The target was the sulfurtransferase TusD: MRFALMVTGPAYGTQQASSALQFAQAVLAEGHELSSVFFYREGVYNANQFTSPASDEYDLVRGWQALNETQGVELHICVAAALRRGVADETEAKRLGLSGANLQHGFTLSGLGALAQAALTCDRMVQF

The starting binder was a nanobody (VHH): EVQLVESGGGLVQAGGSLRLSCVASGILYDDSFLAWYRQPPGNERDWVATILSDKTRYADSVKGRFTVSRDNAKNTLYLQMNSLEPEDTATYYCWDGYRLIWGQGTLVTVSS

Modelled complex:
Amino acid sequence: MRFALMVTGPAYGTQQASSALQFAQAVLAEGHELSSVFFYREGVYNANQFTSPASDEYDLVRGWQALNETQGVELHICVAAALRRGVADETEAKRLGLSGANLQHGFTLSGLGALAQAALTCDRMVQF
Amino acid sequence: EVQLVESGGGLVQAGGSLRLSCVASGILYDDSFLAWYRQPPGNERDWVATILSDKTRYADSVKGRFTVSRDNAKNTLYLQMNSLEPEDTATYYCWDGYRLIWGQGTLVTVSS
């Protein structure tokens, strides 16, 4: 079965993102496909490289990055939601004259077209 | 608490082989999420190979030359490295994807 995820909750402060990451790991371990995860609204904070959890906390930002690296899961960050919340890649940071970029490696800023394509090509879309 | 300890690194001639081991102090089940990464001198840490449950994946640069495997009875993850090239010189790290923890690393040097 081919899954796509939508994550609307921030990395910390709720259980949405941690539940999403656990679900992603479980579906991959069961032999399903997970082609993409789309981060929207407060979910864009999952891609903020400046997130520095306590040493005894689960590092969700790097947990997501590792899925991209080791499993090839695409991590799409809604560009409008990200820029509104102060998350930018190098390209957008230069275009906007920002002092630097903070998009975590492994994530890509994307438009809603990426979400629409995931919805049209997956067997199940799950929102967190 | 799970700890990961790598071993088996050393100096090897180009074209040679080496097997790395990673012993975990926790339990390795069939649903394990374990990987090997490497950090070449002066460079960032790069993903090498992963075993997730019973599925393996490899970086393009090592496909066909490296094999990841595990022995659950010994709580050990292995990386068999064949046809080594000088570009494979790096510190190799074991990583647990469920716990997001790293081993201390083992140095592999491939001489021409």

The site lay mainly on two helical stretches of TusD, Gln22 to Ala29 and Gly63 to Gln71, with neighbouring loop residues including Tyr58 and Asp59. The nanobody, numbered sequentially, met it with all three CDR loops and with framework residues Tyr37 and Trp47. All structures and binding effects were predicted by evaluating modelled interfaces, and none was measured. Mutations refer throughout to the binder.

In round 1, the predicted effect of lysine 55 to arginine on binding was positive. Lysine at this CDR2 position had only grazed target Gly31. Arginine rested against it and hydrogen-bonded to the backbone of target Leu28 and Ala29, probably because its guanidinium group could reach several carbonyls at the helix end. Binder Ser53 also gained a hydrogen bond to the Ala29 backbone, and Phe33 a contact with target Thr70. This variant became the parent sequence.

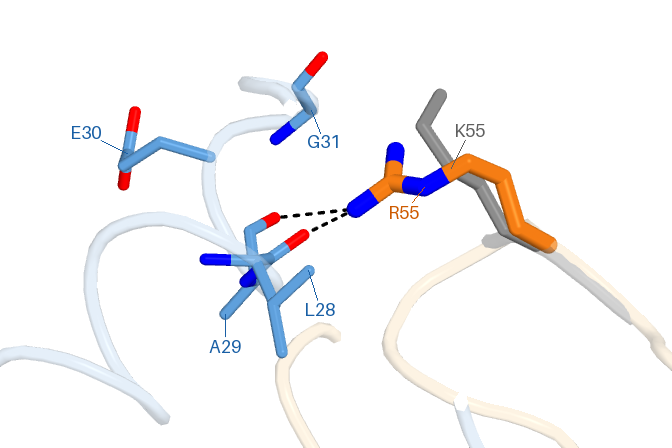
Lysine 55 to arginine beside target Leu28 to Gly31, with the old side chain gray, the new one orange and target residues blue, as in all close-ups. These views use one predicted model apiece and draw its polar contacts as dashes; some don't hold up in repeat predictions, and the text doesn't count them.

Round 2 paired aspartate 31 to tyrosine with arginine 57 to lysine and gave a large loss of predicted affinity. Asp31 in CDR1 had made no steady contact, whereas Arg57 in CDR2 had hydrogen-bonded to the target Thr70 backbone and lain against Gln71. The variant could not be placed reliably, so neither mutation could be blamed individually.

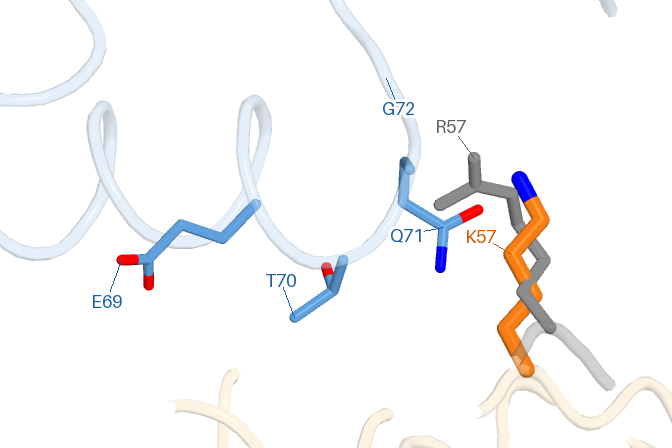
Arginine 57 to lysine near target Glu69 to Gly72.

In round 3, with aspartate 31 to tyrosine alone, predicted binding was greatly diminished, again without a dependable pose. Asp31 had no steady contact to lose, so the contacts did not explain this. The result also left the effect of lysine 57 unresolved.

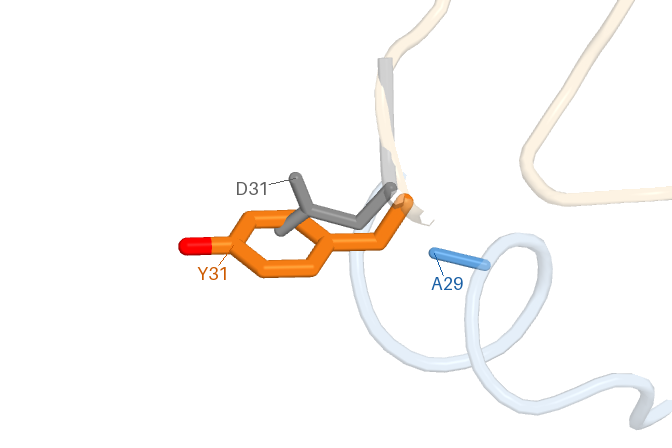
Aspartate 31 to tyrosine near target Ala29.

In round 4, leucine 52 to histidine with serine 53 to glutamate was predicted to bind far more loosely, and its placement was uncertain. In CDR2, Leu52 had nestled against target Leu28, Ala29 and Gln71, and Ser53 had bonded to the Ala29 backbone. A polar ring and a long acidic chain may have suited this largely nonpolar patch poorly. The parent sequence was retained.

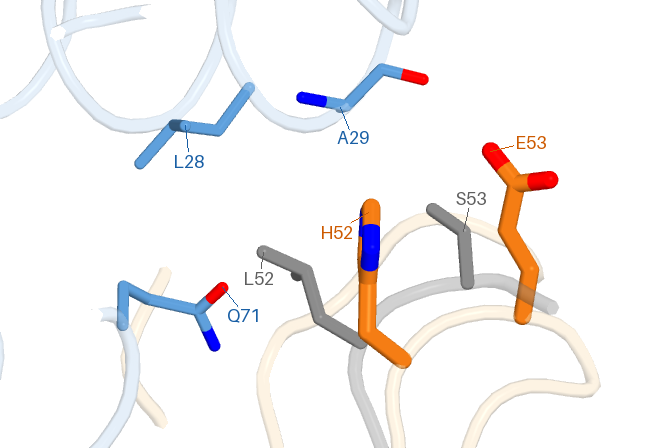
Leucine 52 to histidine and serine 53 to glutamate near target Leu28, Ala29 and Gln71.

Round 5, threonine 50 to alanine with arginine 57 to leucine, was a severe downgrade to predicted binding, and no convincing complex emerged. Both original CDR2 residues had engaged target Thr70. Alanine offered less surface to pack against it, and leucine's side chain could not hydrogen-bond to its backbone; either loss might have mattered.

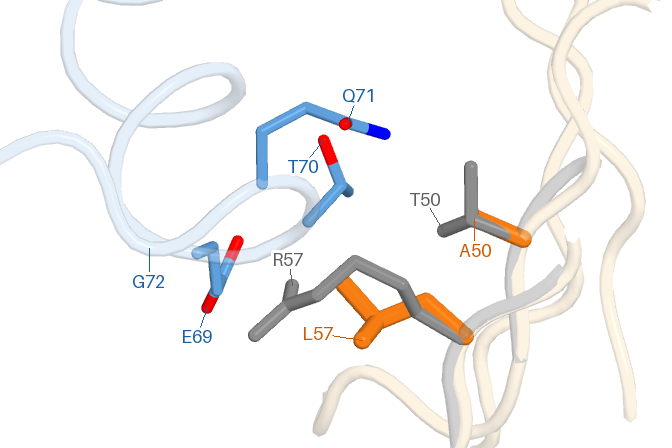
Threonine 50 to alanine and arginine 57 to leucine, overlaid on the parent pose near target Glu69 to Gly72.

In round 6, the binder with phenylalanine 33 to leucine and tyrosine 98 to phenylalanine fell far short of the parent sequence in predicted binding. Phe33 in CDR1 had covered target Leu67 and Thr70, while Tyr98 in CDR3 had touched Gln25 and bonded through its own backbone to Tyr58. That bond did not require the tyrosine hydroxyl, but without a reliable pose the two mutations could not be disentangled.

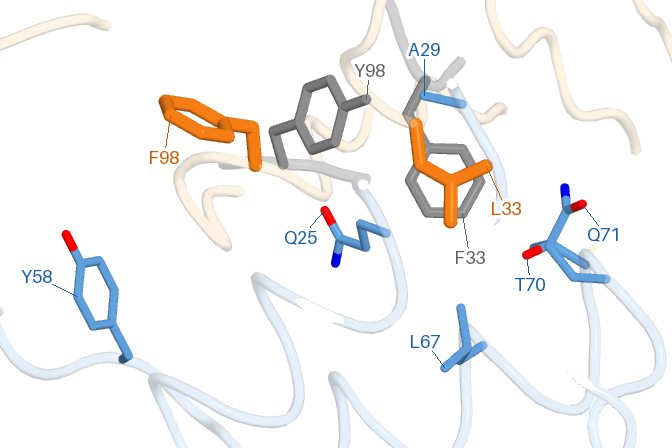
Phenylalanine 33 to leucine and tyrosine 98 to phenylalanine near target Gln25, Tyr58, Leu67 and Thr70.

In round 7, the computed effect of threonine 50 to histidine was strongly negative, leaving the binding mode undefined. Thr50 had sat against target Thr70, which binder Phe33, Tyr37 and Trp47 also touched. An imidazole ring may have been too bulky for so crowded a spot.

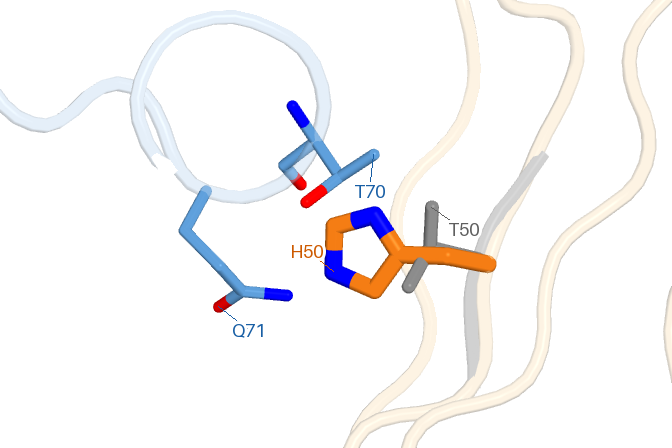
Threonine 50 to histidine, overlaid on the parent pose near target Thr70 and Gln71.

Round 8 tested serine 53 to leucine, which brought a steep loss of predicted affinity and no trustworthy pose. Leucine removed the hydroxyl available for bonding to the target Ala29 backbone and added bulk close to the helix. Together with the glutamate variant, this suggested limited room at position 53.

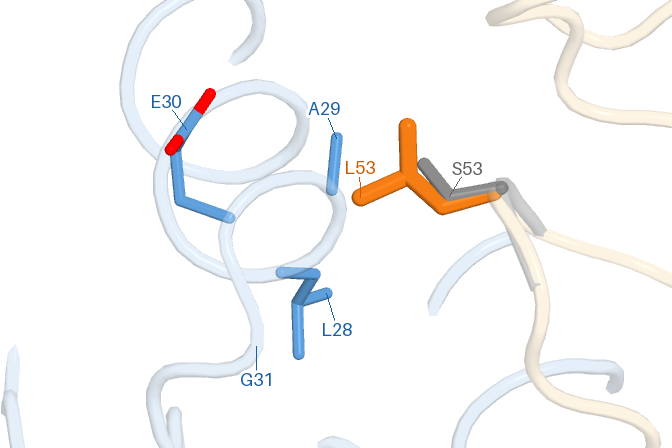
Serine 53 to leucine, overlaid on the parent pose near target Leu28 to Gly31.

In round 9, in the presence of arginine 55 to leucine and arginine 57 to tyrosine, modelled binding appeared much weaker, and the nanobody found no settled position. The arginines had bonded to the target backbone at Leu28 and Ala29, and at Thr70, respectively. Removing both guanidinium groups plausibly released CDR2 from both helix ends. The round 1 variant remained the parent sequence.

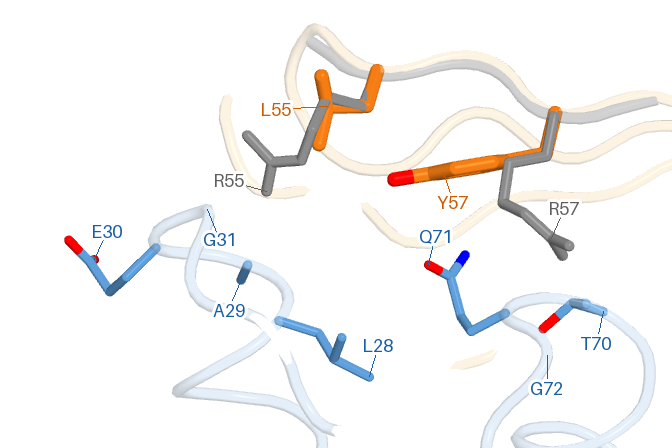
Arginine 55 to leucine and arginine 57 to tyrosine, overlaid on the parent pose near target Leu28, Ala29, Thr70 and Gln71.

In round 10, aspartate 31 to tyrosine with leucine 100 to threonine was predicted to bind more tightly. Leu100 in CDR3 had rested on target Tyr58, Asp59 and Gly63. Threonine kept the first two contacts and added a hydrogen bond to the Asp59 backbone, suggesting that a small polar residue suited this loop. Tyr31 made no steady contact, and Phe33 lost touch with target Thr70. Since Tyr31 alone had fared badly, the gain pointed to Thr100, at least in that background. Both mutations entered the parent sequence.

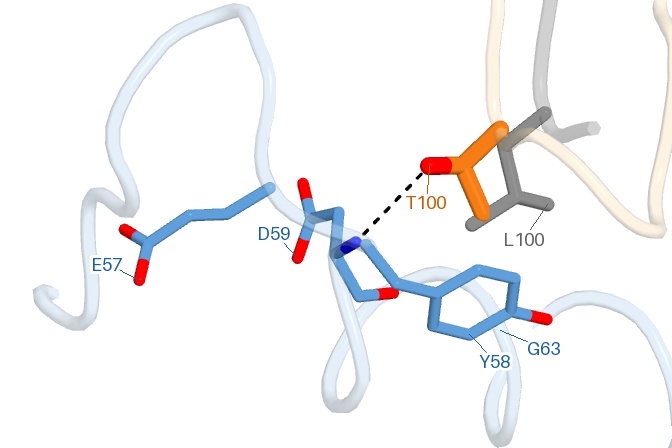
Leucine 100 to threonine near target Tyr58, Asp59 and Gly63.

Round 11 combined arginine 55 to lysine with threonine 100 to leucine, a major downgrade to predicted binding. Arg55 had been bonded to the target Leu28 backbone and Thr100 to that of Asp59. The variant had no reliable pose, consistent with the reversal of both mutations that had supplied those bonds.

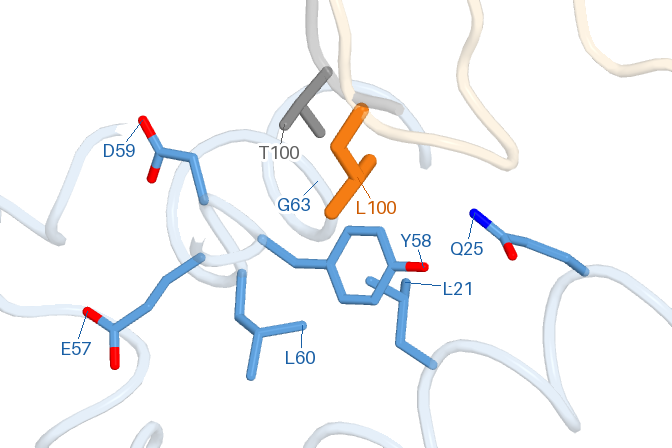
Threonine 100 to leucine near target Tyr58, Asp59, Leu60 and Gly63.

In round 12, the binder with tryptophan 95 to valine and glycine 97 to methionine was predicted to underperform the parent sequence badly, and could not be positioned with confidence. In CDR3, Trp95 had lain on target Ala66, and the Gly97 backbone had bonded to Tyr58. Valine may have left a gap, or methionine may have disturbed the close approach that glycine allowed.

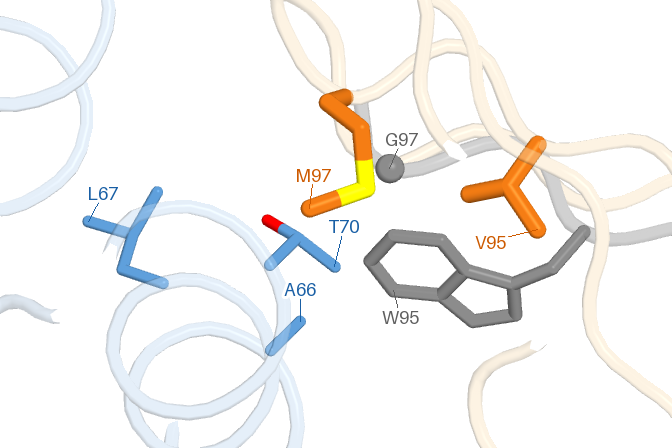
Tryptophan 95 to valine and glycine 97 to methionine near target Ala66, Leu67 and Thr70.

In round 13, the predicted effect of phenylalanine 33 to leucine with arginine 57 to histidine was negative. Leu33 traded target Leu67 for Gln25 and Gln71, with a backbone hydrogen bond to Gln25. His57 lost the bond to the Thr70 backbone and only brushed Gln71. Binder Tyr37 and Trp47 lost target Glu69, Leu52 lost Gln71, and Glu1 approached the like-charged target Asp56. The interface seemed to have shifted, and new Trp95 contacts with target Arg62 and Gly63 apparently did not compensate. The variant was discarded.

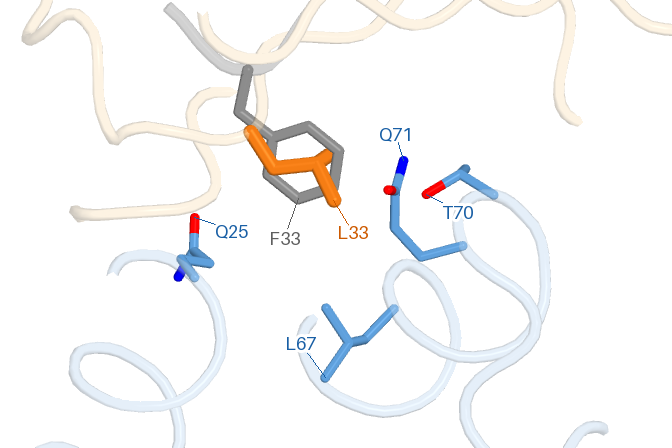
Phenylalanine 33 to leucine near target Gln25, Leu67, Thr70 and Gln71.

Round 14, arginine 55 to isoleucine, produced a large loss of predicted affinity with no well-defined complex. The short, branched hydrocarbon could not replace arginine's hydrogen bond to the target Leu28 backbone, a likely reason for the loss.

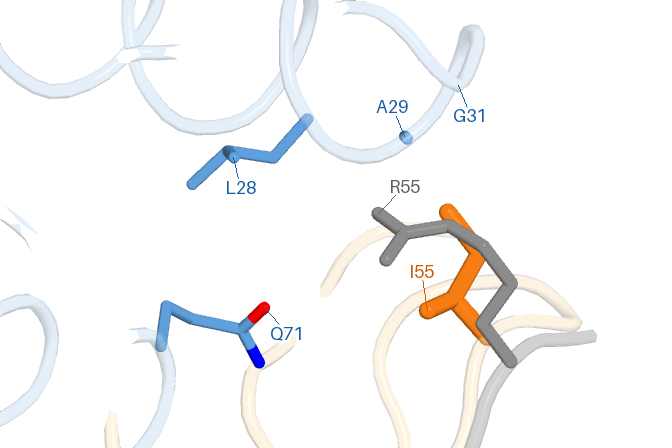
Arginine 55 to isoleucine near target Leu28, Ala29 and Gly31.

In round 15, with phenylalanine 33 to alanine, computed binding appeared sharply diminished and the pose became uncertain. The ring had packed against target Leu67, which a methyl group probably could not reach. Both variants carrying leucine here had also fared poorly, though each held another mutation.

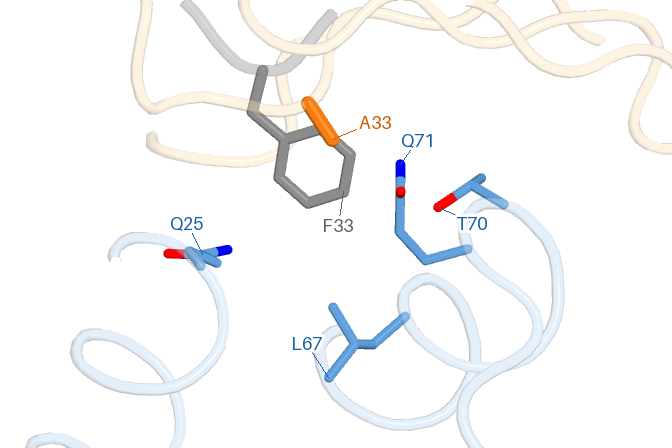
Phenylalanine 33 to alanine near target Gln25, Leu67, Thr70 and Gln71.

In round 16, arginine 55 to lysine alone was predicted to bind more loosely. Lysine lost the bond to the target Leu28 backbone and merely skimmed Gly31, so positive charge seemed insufficient without arginine's reach and geometry. The loss was milder than in round 11, where Thr100 had also been reverted, further supporting threonine there. The round 10 variant stayed the parent sequence.

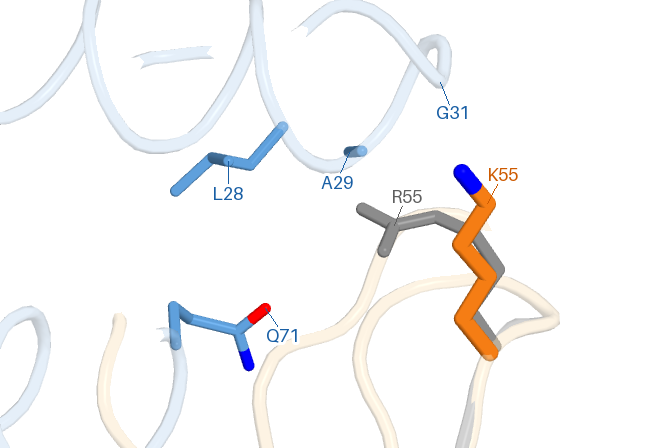
Arginine 55 to lysine near target Leu28, Ala29 and Gly31.

Round 17, serine 53 to glycine with tyrosine 98 to leucine, was an upgrade to predicted binding. Gly53 gave up serine's bond to the target Ala29 backbone and hardly met that residue. Leu98 only brushed target Gln25, against which tyrosine had packed, and Tyr58. Meanwhile Arg55 switched its backbone partner from target Leu28 to His32, and Arg57 gained a bond to the Gln71 backbone. The smaller residues may have let the loops settle differently, though neither mutation was tested alone. Both were kept.

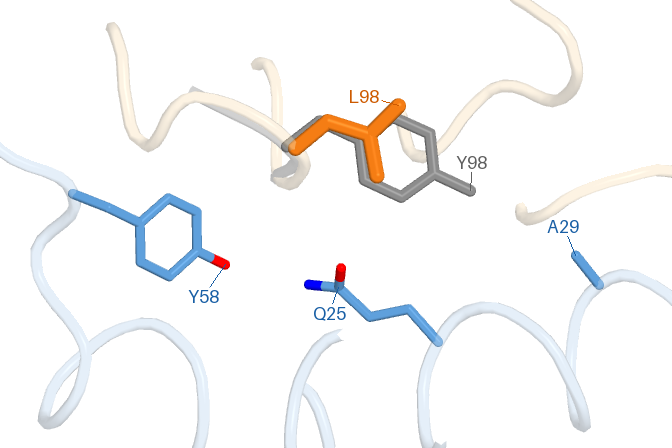
Tyrosine 98 to leucine near target Gln25, Ala29 and Tyr58.

The round 17 variant was the best design overall, with a confidently modelled interface and far stronger predicted binding than the starting nanobody: EVQLVESGGGLVQAGGSLRLSCVASGILYDYSFLAWYRQPPGNERDWVATILGDRTRYADSVKGRFTVSRDNAKNTLYLQMNSLEPEDTATYYCWDGLRTIWGQGTLVTVSS

It carried Tyr31, Gly53, Arg55, Leu98 and Thr100. In this complex Tyr31, previously without a steady partner, packed against target Gln25, Ala26 and Ala29.

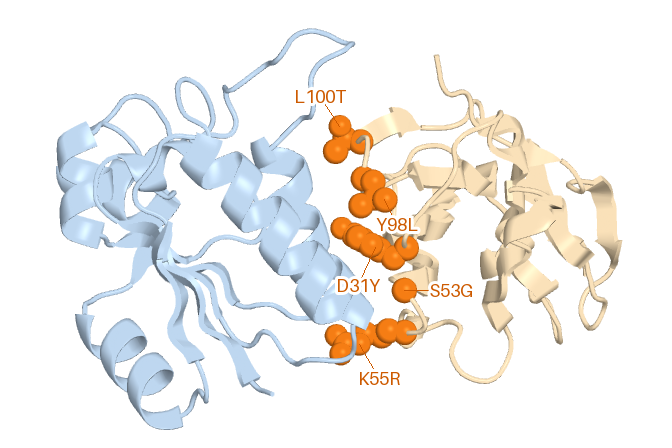
The whole final complex, with the target pale blue, the binder pale orange and side chains that differ from the start as orange spheres.

Taken together, the predictions favored a binder that hydrogen-bonded to exposed TusD backbone around a closely packed centre. They favored arginine at binder position 55, reaching the target Leu28 to His32 turn, and a small hydroxyl-bearing threonine at 100, reaching Asp59. Arginine at 57, bonded to target Thr70 and Gln71, also appeared preferable, although it was only replaced alongside other mutations.

For packing, they favored aromatic Phe33 on target Leu67 and compact Thr50 on Thr70. The best design also retained Leu52 on target Leu28 and Ala29, Trp95 on Ala66, Gly97 close to Gln25 and Tyr58, and Tyr37 and Trp47 at Glu69, though none was tested singly. The predictions argued against bulk at 50 or 53, trimming the ring at 33, and lysine or aliphatic residues at 55. Tyrosine at 31 was accommodated only alongside Thr100, so a mutation disfavored in one sequence could still belong to a favored one.